Reading a nanobody interface on an archaeal HNH endonuclease

A leucine on a surface loop is the landmark of this site on an archaeal HNH endonuclease, and the starting nanobody gathers CDR1, CDR2 and framework side chains around it.

Target sequence: MHKYKVPRQEEKCVICDRLRESESLYCKYHRLAYERLKSGYNEWRKRKKNITWSKYLDVVYNNKYTGKWIKEVIEGIRRGKHEGKT

Starting nanobody: QVQLQESGGGLVQAGGSLRLSCAASGSVSSIDIMGWYRQAPGKEREFVAAIFSGGGTAYADSVKGRFTISRDNAKNTVYLQMNSLKPEDTAVYYCAVDPVLRIGGLYWGQGTQVTVSS

In silico complex, binder last:
């Protein structure tokens, strides 16, 4: 009799229940979102050299057109600060 | 280039504590992710804990409540406080970082051995 293997927490994405990619904190989808977030920051710095990572995350998170996966990544980066505020 | 200097490993009896440190230097601009992985002999490298630039944290289930990750952004240093250590925690612990201005994955340290005897 064989049972399907259930992923352990250390095998899952830090955000969701999908499996993490090798040597990454994220599943495929959240990893792509994270890389897009970093790429966007690099582009912003070409035009606004003094913008910090923290400020950039604020701007992107508060933009209503920012996709769900990118917002979830930002929440993970900031999770310890504002979970209880509404 | 980012260079990682790990320290704090060693031999400790079960129930004991160790504190690991990893300092990042070189071409460090801003580091978003700092964390720890471990690899026991004959096993795959596994996630232990991570801390993000904004203070978010994540832990493997096997270490929650016993390990605490923290960082000092001024020193670009990540720490892992390991309490209530068990023989199962025996592994080489690797520091890992992800600088914001670099695309494509984590930089890794050379590792530090942690051995927990019964």
């Amino acid at each position: 009799m064989h049972k399907y293997k259930v992923p352990r927490q250390e095998e899952k994405c830090v955000i969701c229940d999908r499996l993490r990619e090798s040597e990454s904190l994220y599943c495929k989808y959240h990893r792509l979102a994270y890389e897009r977030l970093k790429s966007g920051y690099n582009e912003w710095r070409k035009r606004k050299k003094n913008i910090t990572w923290s400020k950039y995350l604020d701007v992107v998170y508060n933009n209503k057109y920012t996709g769900k996966w990118i917002k979830e990544v930002i929440e993970g980066i900031r999770r310890g600060k504002h979970e209880g505020k509404t | 280039q980012v260079q990682l200097q790990e320290s704090g490993g060693g031999l400790v009896q079960a129930g004991g504590s160790l504190r690991l440190s990893c300092a990042a230097s070189g071409s460090v601009s801003s580091i978003d992710i700092m964390g720890w992985y471990r690899q026991a002999p004959g096993k795959e490298r596994e996630f232990v804990a991570a801390i993000f630039s904004g203070g978010g944290t994540a832990y493997a289930d096997s270490v929650k409540g016993r390990f605490t990750i923290s960082r000092d952004n001024a020193k670009n240093t990540v720490y892992l406080q390991m309490n209530s250590l068990k023989p199962e925690d025996t592994a080489v612990y690797y520091c890992a970082v992800d600088p914001v201005l670099r695309i494509g994955g984590l930089y890794w340290g050379q590792g530090t051995q942690v051995t927990v005897s019964s």

The structures here are predictions, and every verdict on binding is computed from them, not measured. Numbering runs sequentially along each chain, without an antibody scheme.

That leucine, target L25, meets binder I33, F47, A50 and F52. Nearby, the CDR2 backbone hydrogen-bonds to that of target I77, while CDR3 lies against a helical face bearing target E35, K38, Y41 and R45. Each variant is built on, and compared with, the best design so far, called the parent.

1. I33L+L106D changes a CDR1 isoleucine resting on target L25 and Y34, and a CDR3 leucine that grazes target E23. The calculation strongly disfavors the pair, and no reliable pose emerges. A carboxylate near E23 may be repelled, or leucine may fit poorly at 33, but the effects cannot be separated.

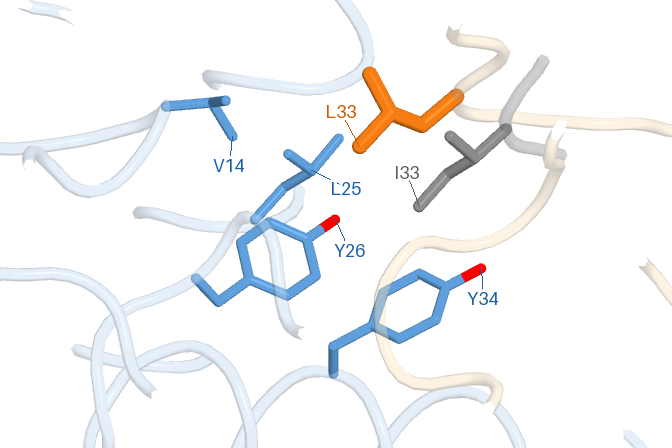
I33L is shown with target V14, L25, Y26 and Y34, with the old side chain gray, the new one orange and target residues blue. Here and below, any dashes link polar atoms that lie close in one sampled model; the discussion ignores those that don't recur across predictions.

2. V28I+F52W alters a CDR1 valine with no lasting target contact and the CDR2 phenylalanine lying against target L25, Y26 and I77. This variant is favored and becomes the parent. W52 keeps those partners, reaches target V14 and hydrogen-bonds to Y26. The larger indole, with its NH donor, is the likelier source of the gain, since I28 still makes no steady contact, though both mutations are carried forward.

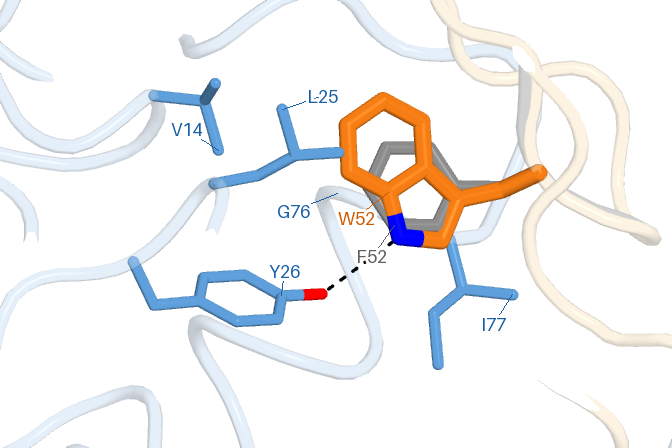
F52W is shown among target V14, L25, Y26, G76 and I77.

3. D32N+D98N turns two binder carboxylates into amides. D32 hydrogen-bonds to target Y34 and W53, while D98 forms a salt bridge with target K38 close to the acidic E35. The result is strongly disfavored, and the nanobody cannot be placed with confidence. Any relief of repulsion from E35 is probably outweighed by losing the salt bridge, weakening the acceptor at 32, or both.

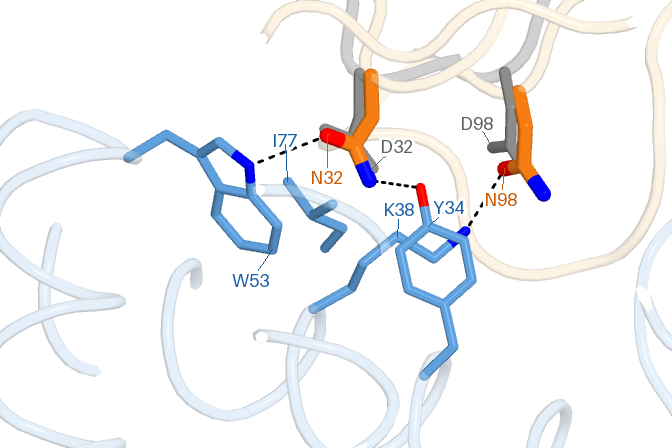
D32N+D98N is shown with target Y34, K38, W53 and I77.

4. S53V replaces the CDR2 serine that hydrogen-bonds to target W53. This lone mutation is strongly disfavored by the calculation. Valine loses the bond and only brushes target I77. The missing hydroxyl may contribute, as may the difficulty of fitting a branched side chain into this turn.

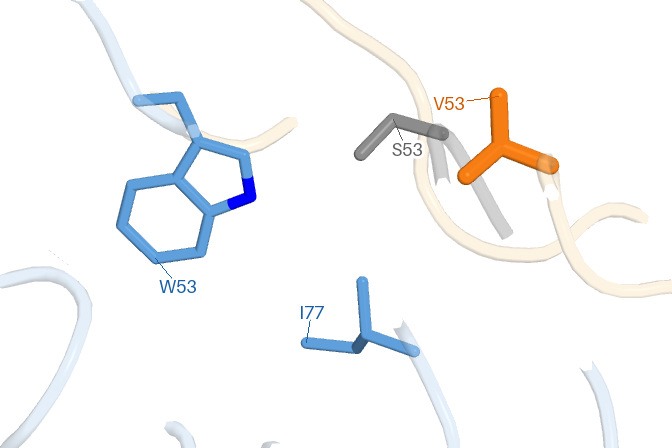
S53V is shown beside target W53 and I77.

5. I33V+L101F shortens the side chain on target L25 and Y34 and enlarges the CDR3 side chain on target Y41 and R45. The calculation disfavors the combination. V33 keeps L25 but loses Y34, whereas F101 retains the leucine's partners. Looser packing at 33 is a plausible cost, despite gains elsewhere that include a salt bridge from the binder's own R45 to target E23.

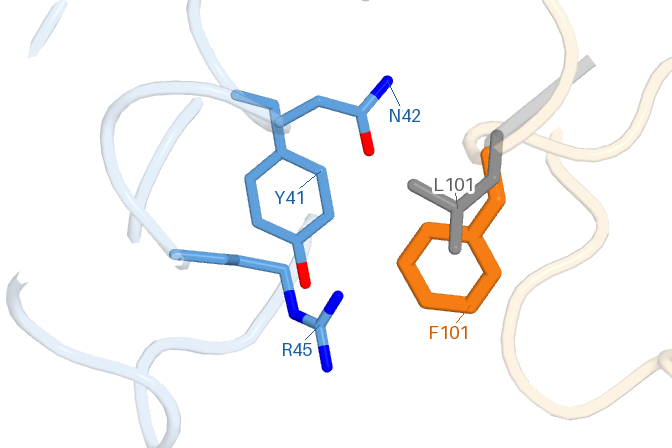
L101F is shown with target Y41, N42 and R45.

6. G54N adds a side chain to a CDR2 glycine that, in this parent, lightly touches target I77 and R78. It is disfavored. The asparagine makes only glancing contacts, while binder W52 loses its packing on target Y26, binder S53 its bond to target W53, and binder G56 its backbone bond to target I77. The turn seems to need glycine's conformational freedom to seat its neighbors.

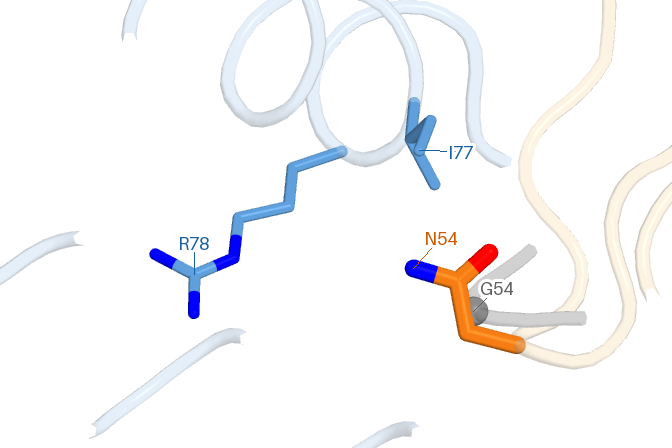
G54N is shown beside target I77 and R78.

7. G54H+G55S replaces that glycine and the next, which together skim target I77, R78 and R79. The calculation disfavors this variant too. H54 hydrogen-bonds to target S54 and leans on I77 and R78, while binder S55 makes only faint contact and the bond from binder S53 to target W53 disappears. The new contacts apparently do not repay disturbing the turn.

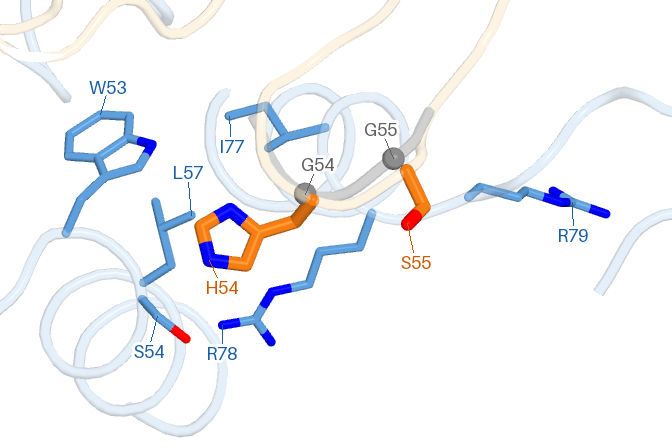
G54H+G55S is shown with target W53, S54, I77, R78 and R79.

8. I33M+G54S changes the isoleucine on target L25 and Y34 along with the glycine beside target I77 and R78. Together they are strongly disfavored. Binder S54 bonds to target I77 and K81, but M33 and D32 no longer pack against Y34, and binder W52 loses target V14 and its bond to Y26. Either mutation could be loosening the aromatic center of the interface.

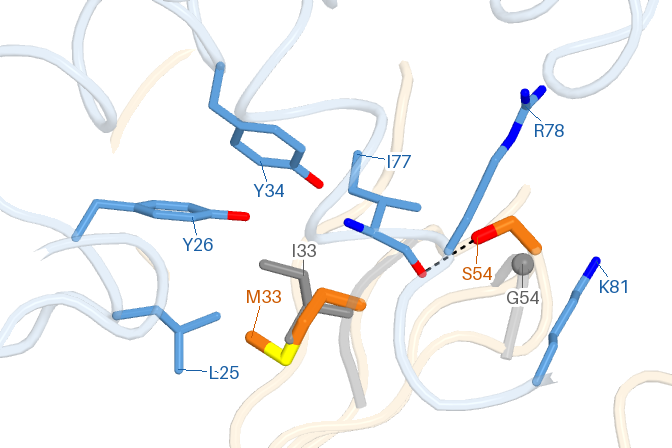
I33M+G54S is shown with target L25, Y26, Y34, I77, R78 and K81.

9. I33H+L101H puts histidines in place of the isoleucine on target L25 and Y34 and the leucine on target Y41 and R45. The calculation is essentially indifferent, so the parent stays. H33 keeps only L25, H101 just reaches target N42, and binder W52 and S53 lose their bonds to target Y26 and W53. New contacts from binder Y37 to target E23 and binder D98 to target Y34 may compensate, suggesting that the lost ones are not indispensable.

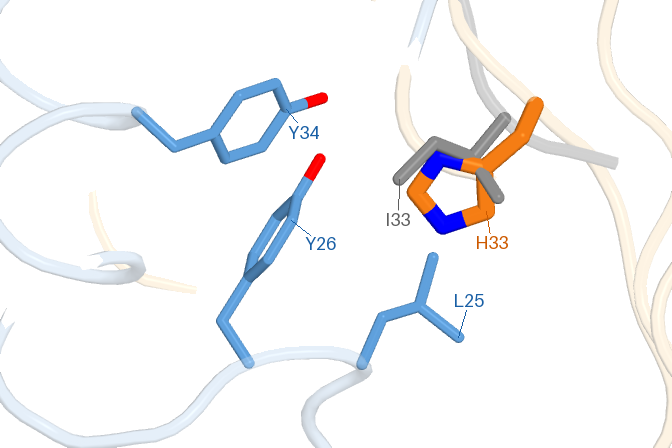
I33H is shown with target L25, Y26 and Y34.

10. P99W exchanges a CDR3 proline that scarcely meets target K38. The mutation is favored by the calculation and joins the parent. Tryptophan makes the same marginal contact, so its own interactions do not explain the gain. Elsewhere, binder F47 picks up target V14 and binder L101 picks up target N42, while binder G104 loses its backbone bond to target E35. Removing proline may let the loop settle differently.

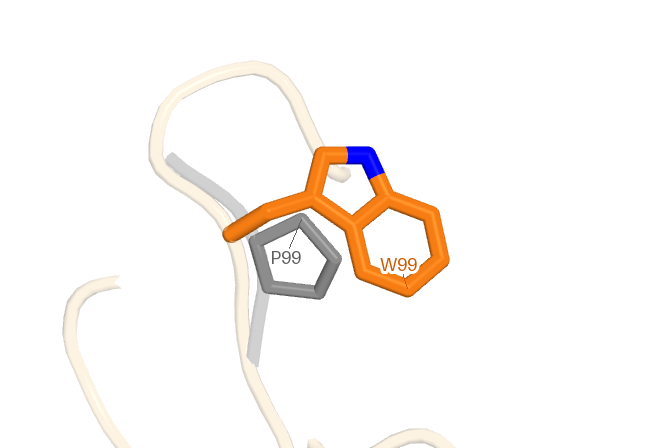
P99W is shown with no target residue near enough to draw.

11. I33V+W52F trims the isoleucine on target L25 and Y34 and reverts the tryptophan spanning target V14, L25, Y26 and I77. The smaller pair is disfavored. V33 again loses Y34, and F52 gives up V14 and the hydrogen bond to Y26. This fits a preference for tryptophan at 52, although valine may share the cost.

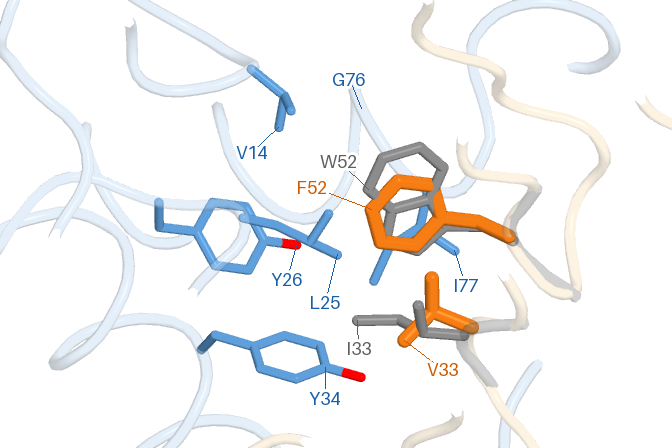
I33V+W52F is shown with target V14, L25, Y26, Y34 and I77.

12. L106Y changes the CDR3 leucine at the fringe of target E23 and S24. The calculation disfavors it. The ring makes only light contact, and although binder L101 and I103 gain packing, framework Y37 loses its hold on target S24 and L25, and framework F47 leaves target V14. The added bulk may lift the framework off this loop.

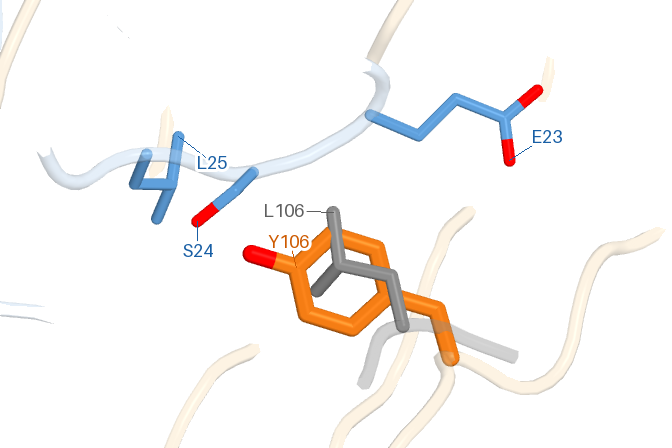
L106Y is shown beside target E23, S24 and L25.

13. L106I swaps the same leucine, still just grazing target E23 and S24, for its isomer. This is strongly disfavored. I106 presses against target E23 and L25, but the pose shifts, breaking the bond from binder Y37 to the target S24 backbone and parting binder F47 from target V14. Branching next to the backbone may be hard to accommodate here, so closer local contact comes at the expense of the overall fit.

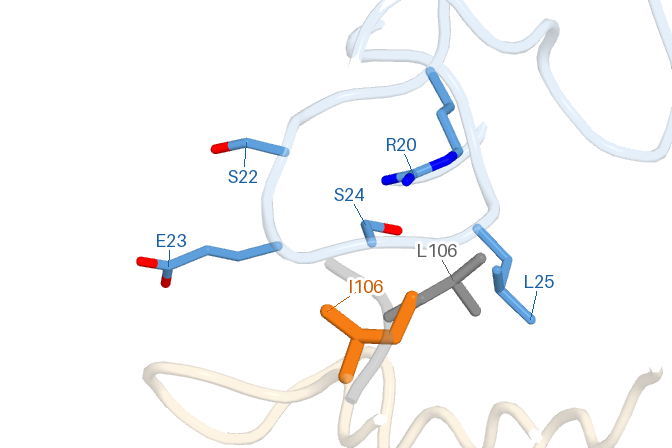
L106I is shown with target R20, E23, S24 and L25, with the old binder laid onto the new pose.

14. G104Y+G105R gives side chains to two CDR3 glycines, the first without a stable target contact and the second barely reaching target E35. The calculation favors the pair, and both enter the parent. Y104 nestles against target S24, Y26, R31, Y34 and E35, and hydrogen-bonds to S24 and the L25 backbone. Binder D98 also gains a bond to Y34 and no longer sits close to E35. R105 makes no steady contact, so tyrosine filling the space between loop and helix is the likelier explanation, though it is not tested alone.

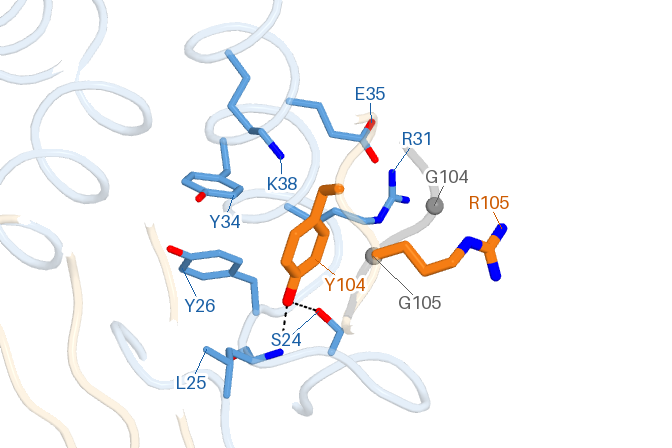
G104Y+G105R is shown with target S24, L25, Y26, R31, Y34 and E35, with the old binder laid onto the new pose.

15. W52I+G56W replaces the indole on target V14, L25, Y26 and I77, and the glycine whose backbone bonds to I77. The variant is strongly disfavored and yields no trustworthy pose. Isoleucine offers neither the indole's breadth nor its donor, and tryptophan may crowd the turn; either could be responsible.

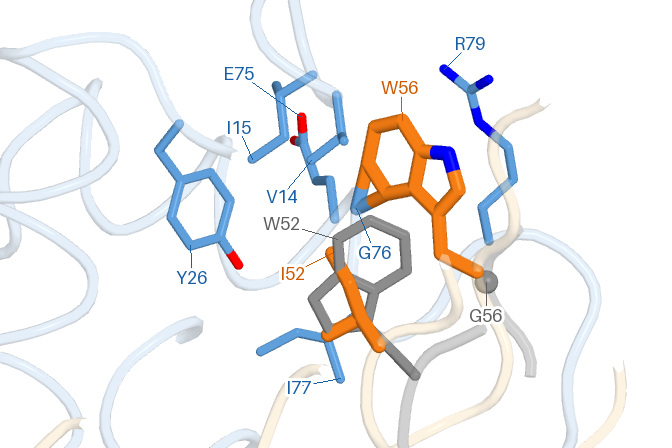
W52I+G56W is shown with target V14, Y26, G76, I77 and R79.

16. D32S+Y104K changes the aspartate bonded to target Y34 and W53 and the tyrosine lodged between the target's S24 loop and Y34 helix. The calculation strongly disfavors it. In a shifted pose, S32 bonds to target Y26, K104 forms a salt bridge with target E23, and binder I33 leaves Y34. The new polar contacts probably cannot replace the lost ring packing and hydrogen bonds, though each mutation's share is unknown.

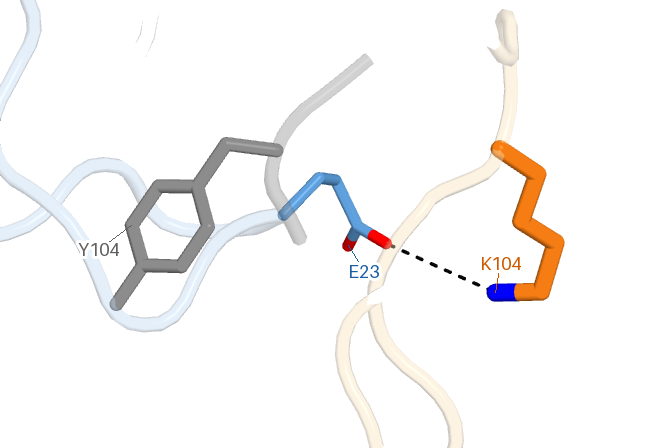
Y104K is shown with target E23, with the old binder laid onto the new pose.

The best design is variant 14, carrying V28I+F52W+P99W+G104Y+G105R. It is strongly favored over the start, and its interface is confidently predicted.

Final nanobody: QVQLQESGGGLVQAGGSLRLSCAASGSISSIDIMGWYRQAPGKEREFVAAIWSGGGTAYADSVKGRFTISRDNAKNTVYLQMNSLKPEDTAVYYCAVDWVLRIYRLYWGQGTQVTVSS

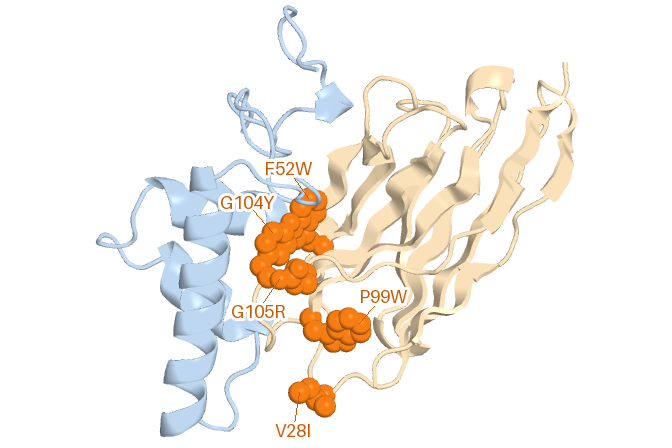
The final complex is shown with the target pale blue, the binder pale orange and the side chains that differ from the start as orange spheres.

For this target, the predictions favor a hydrophobic collar around target L25, built from binder I33, Y37, F47, A50 and W52. They favor aromatics that also hydrogen-bond: tryptophan at 52 against target Y26, and tyrosine at 104 between loop and helix. Around these, the preferred binder keeps aspartate at 32 for target Y34 and W53, aspartate at 98 for target K38, serine at 53, and aliphatic side chains at 100 and 101 on target Y41. Tryptophan is preferred to proline at 99, perhaps through loop shape.

The predictions argue against adding side chains to the glycines at 54 to 56, neutralizing both aspartates, or placing valine at 53 or isoleucine or tyrosine at 106. Above all, they discourage gaining a local contact by unseating the CDR2 turn or the framework.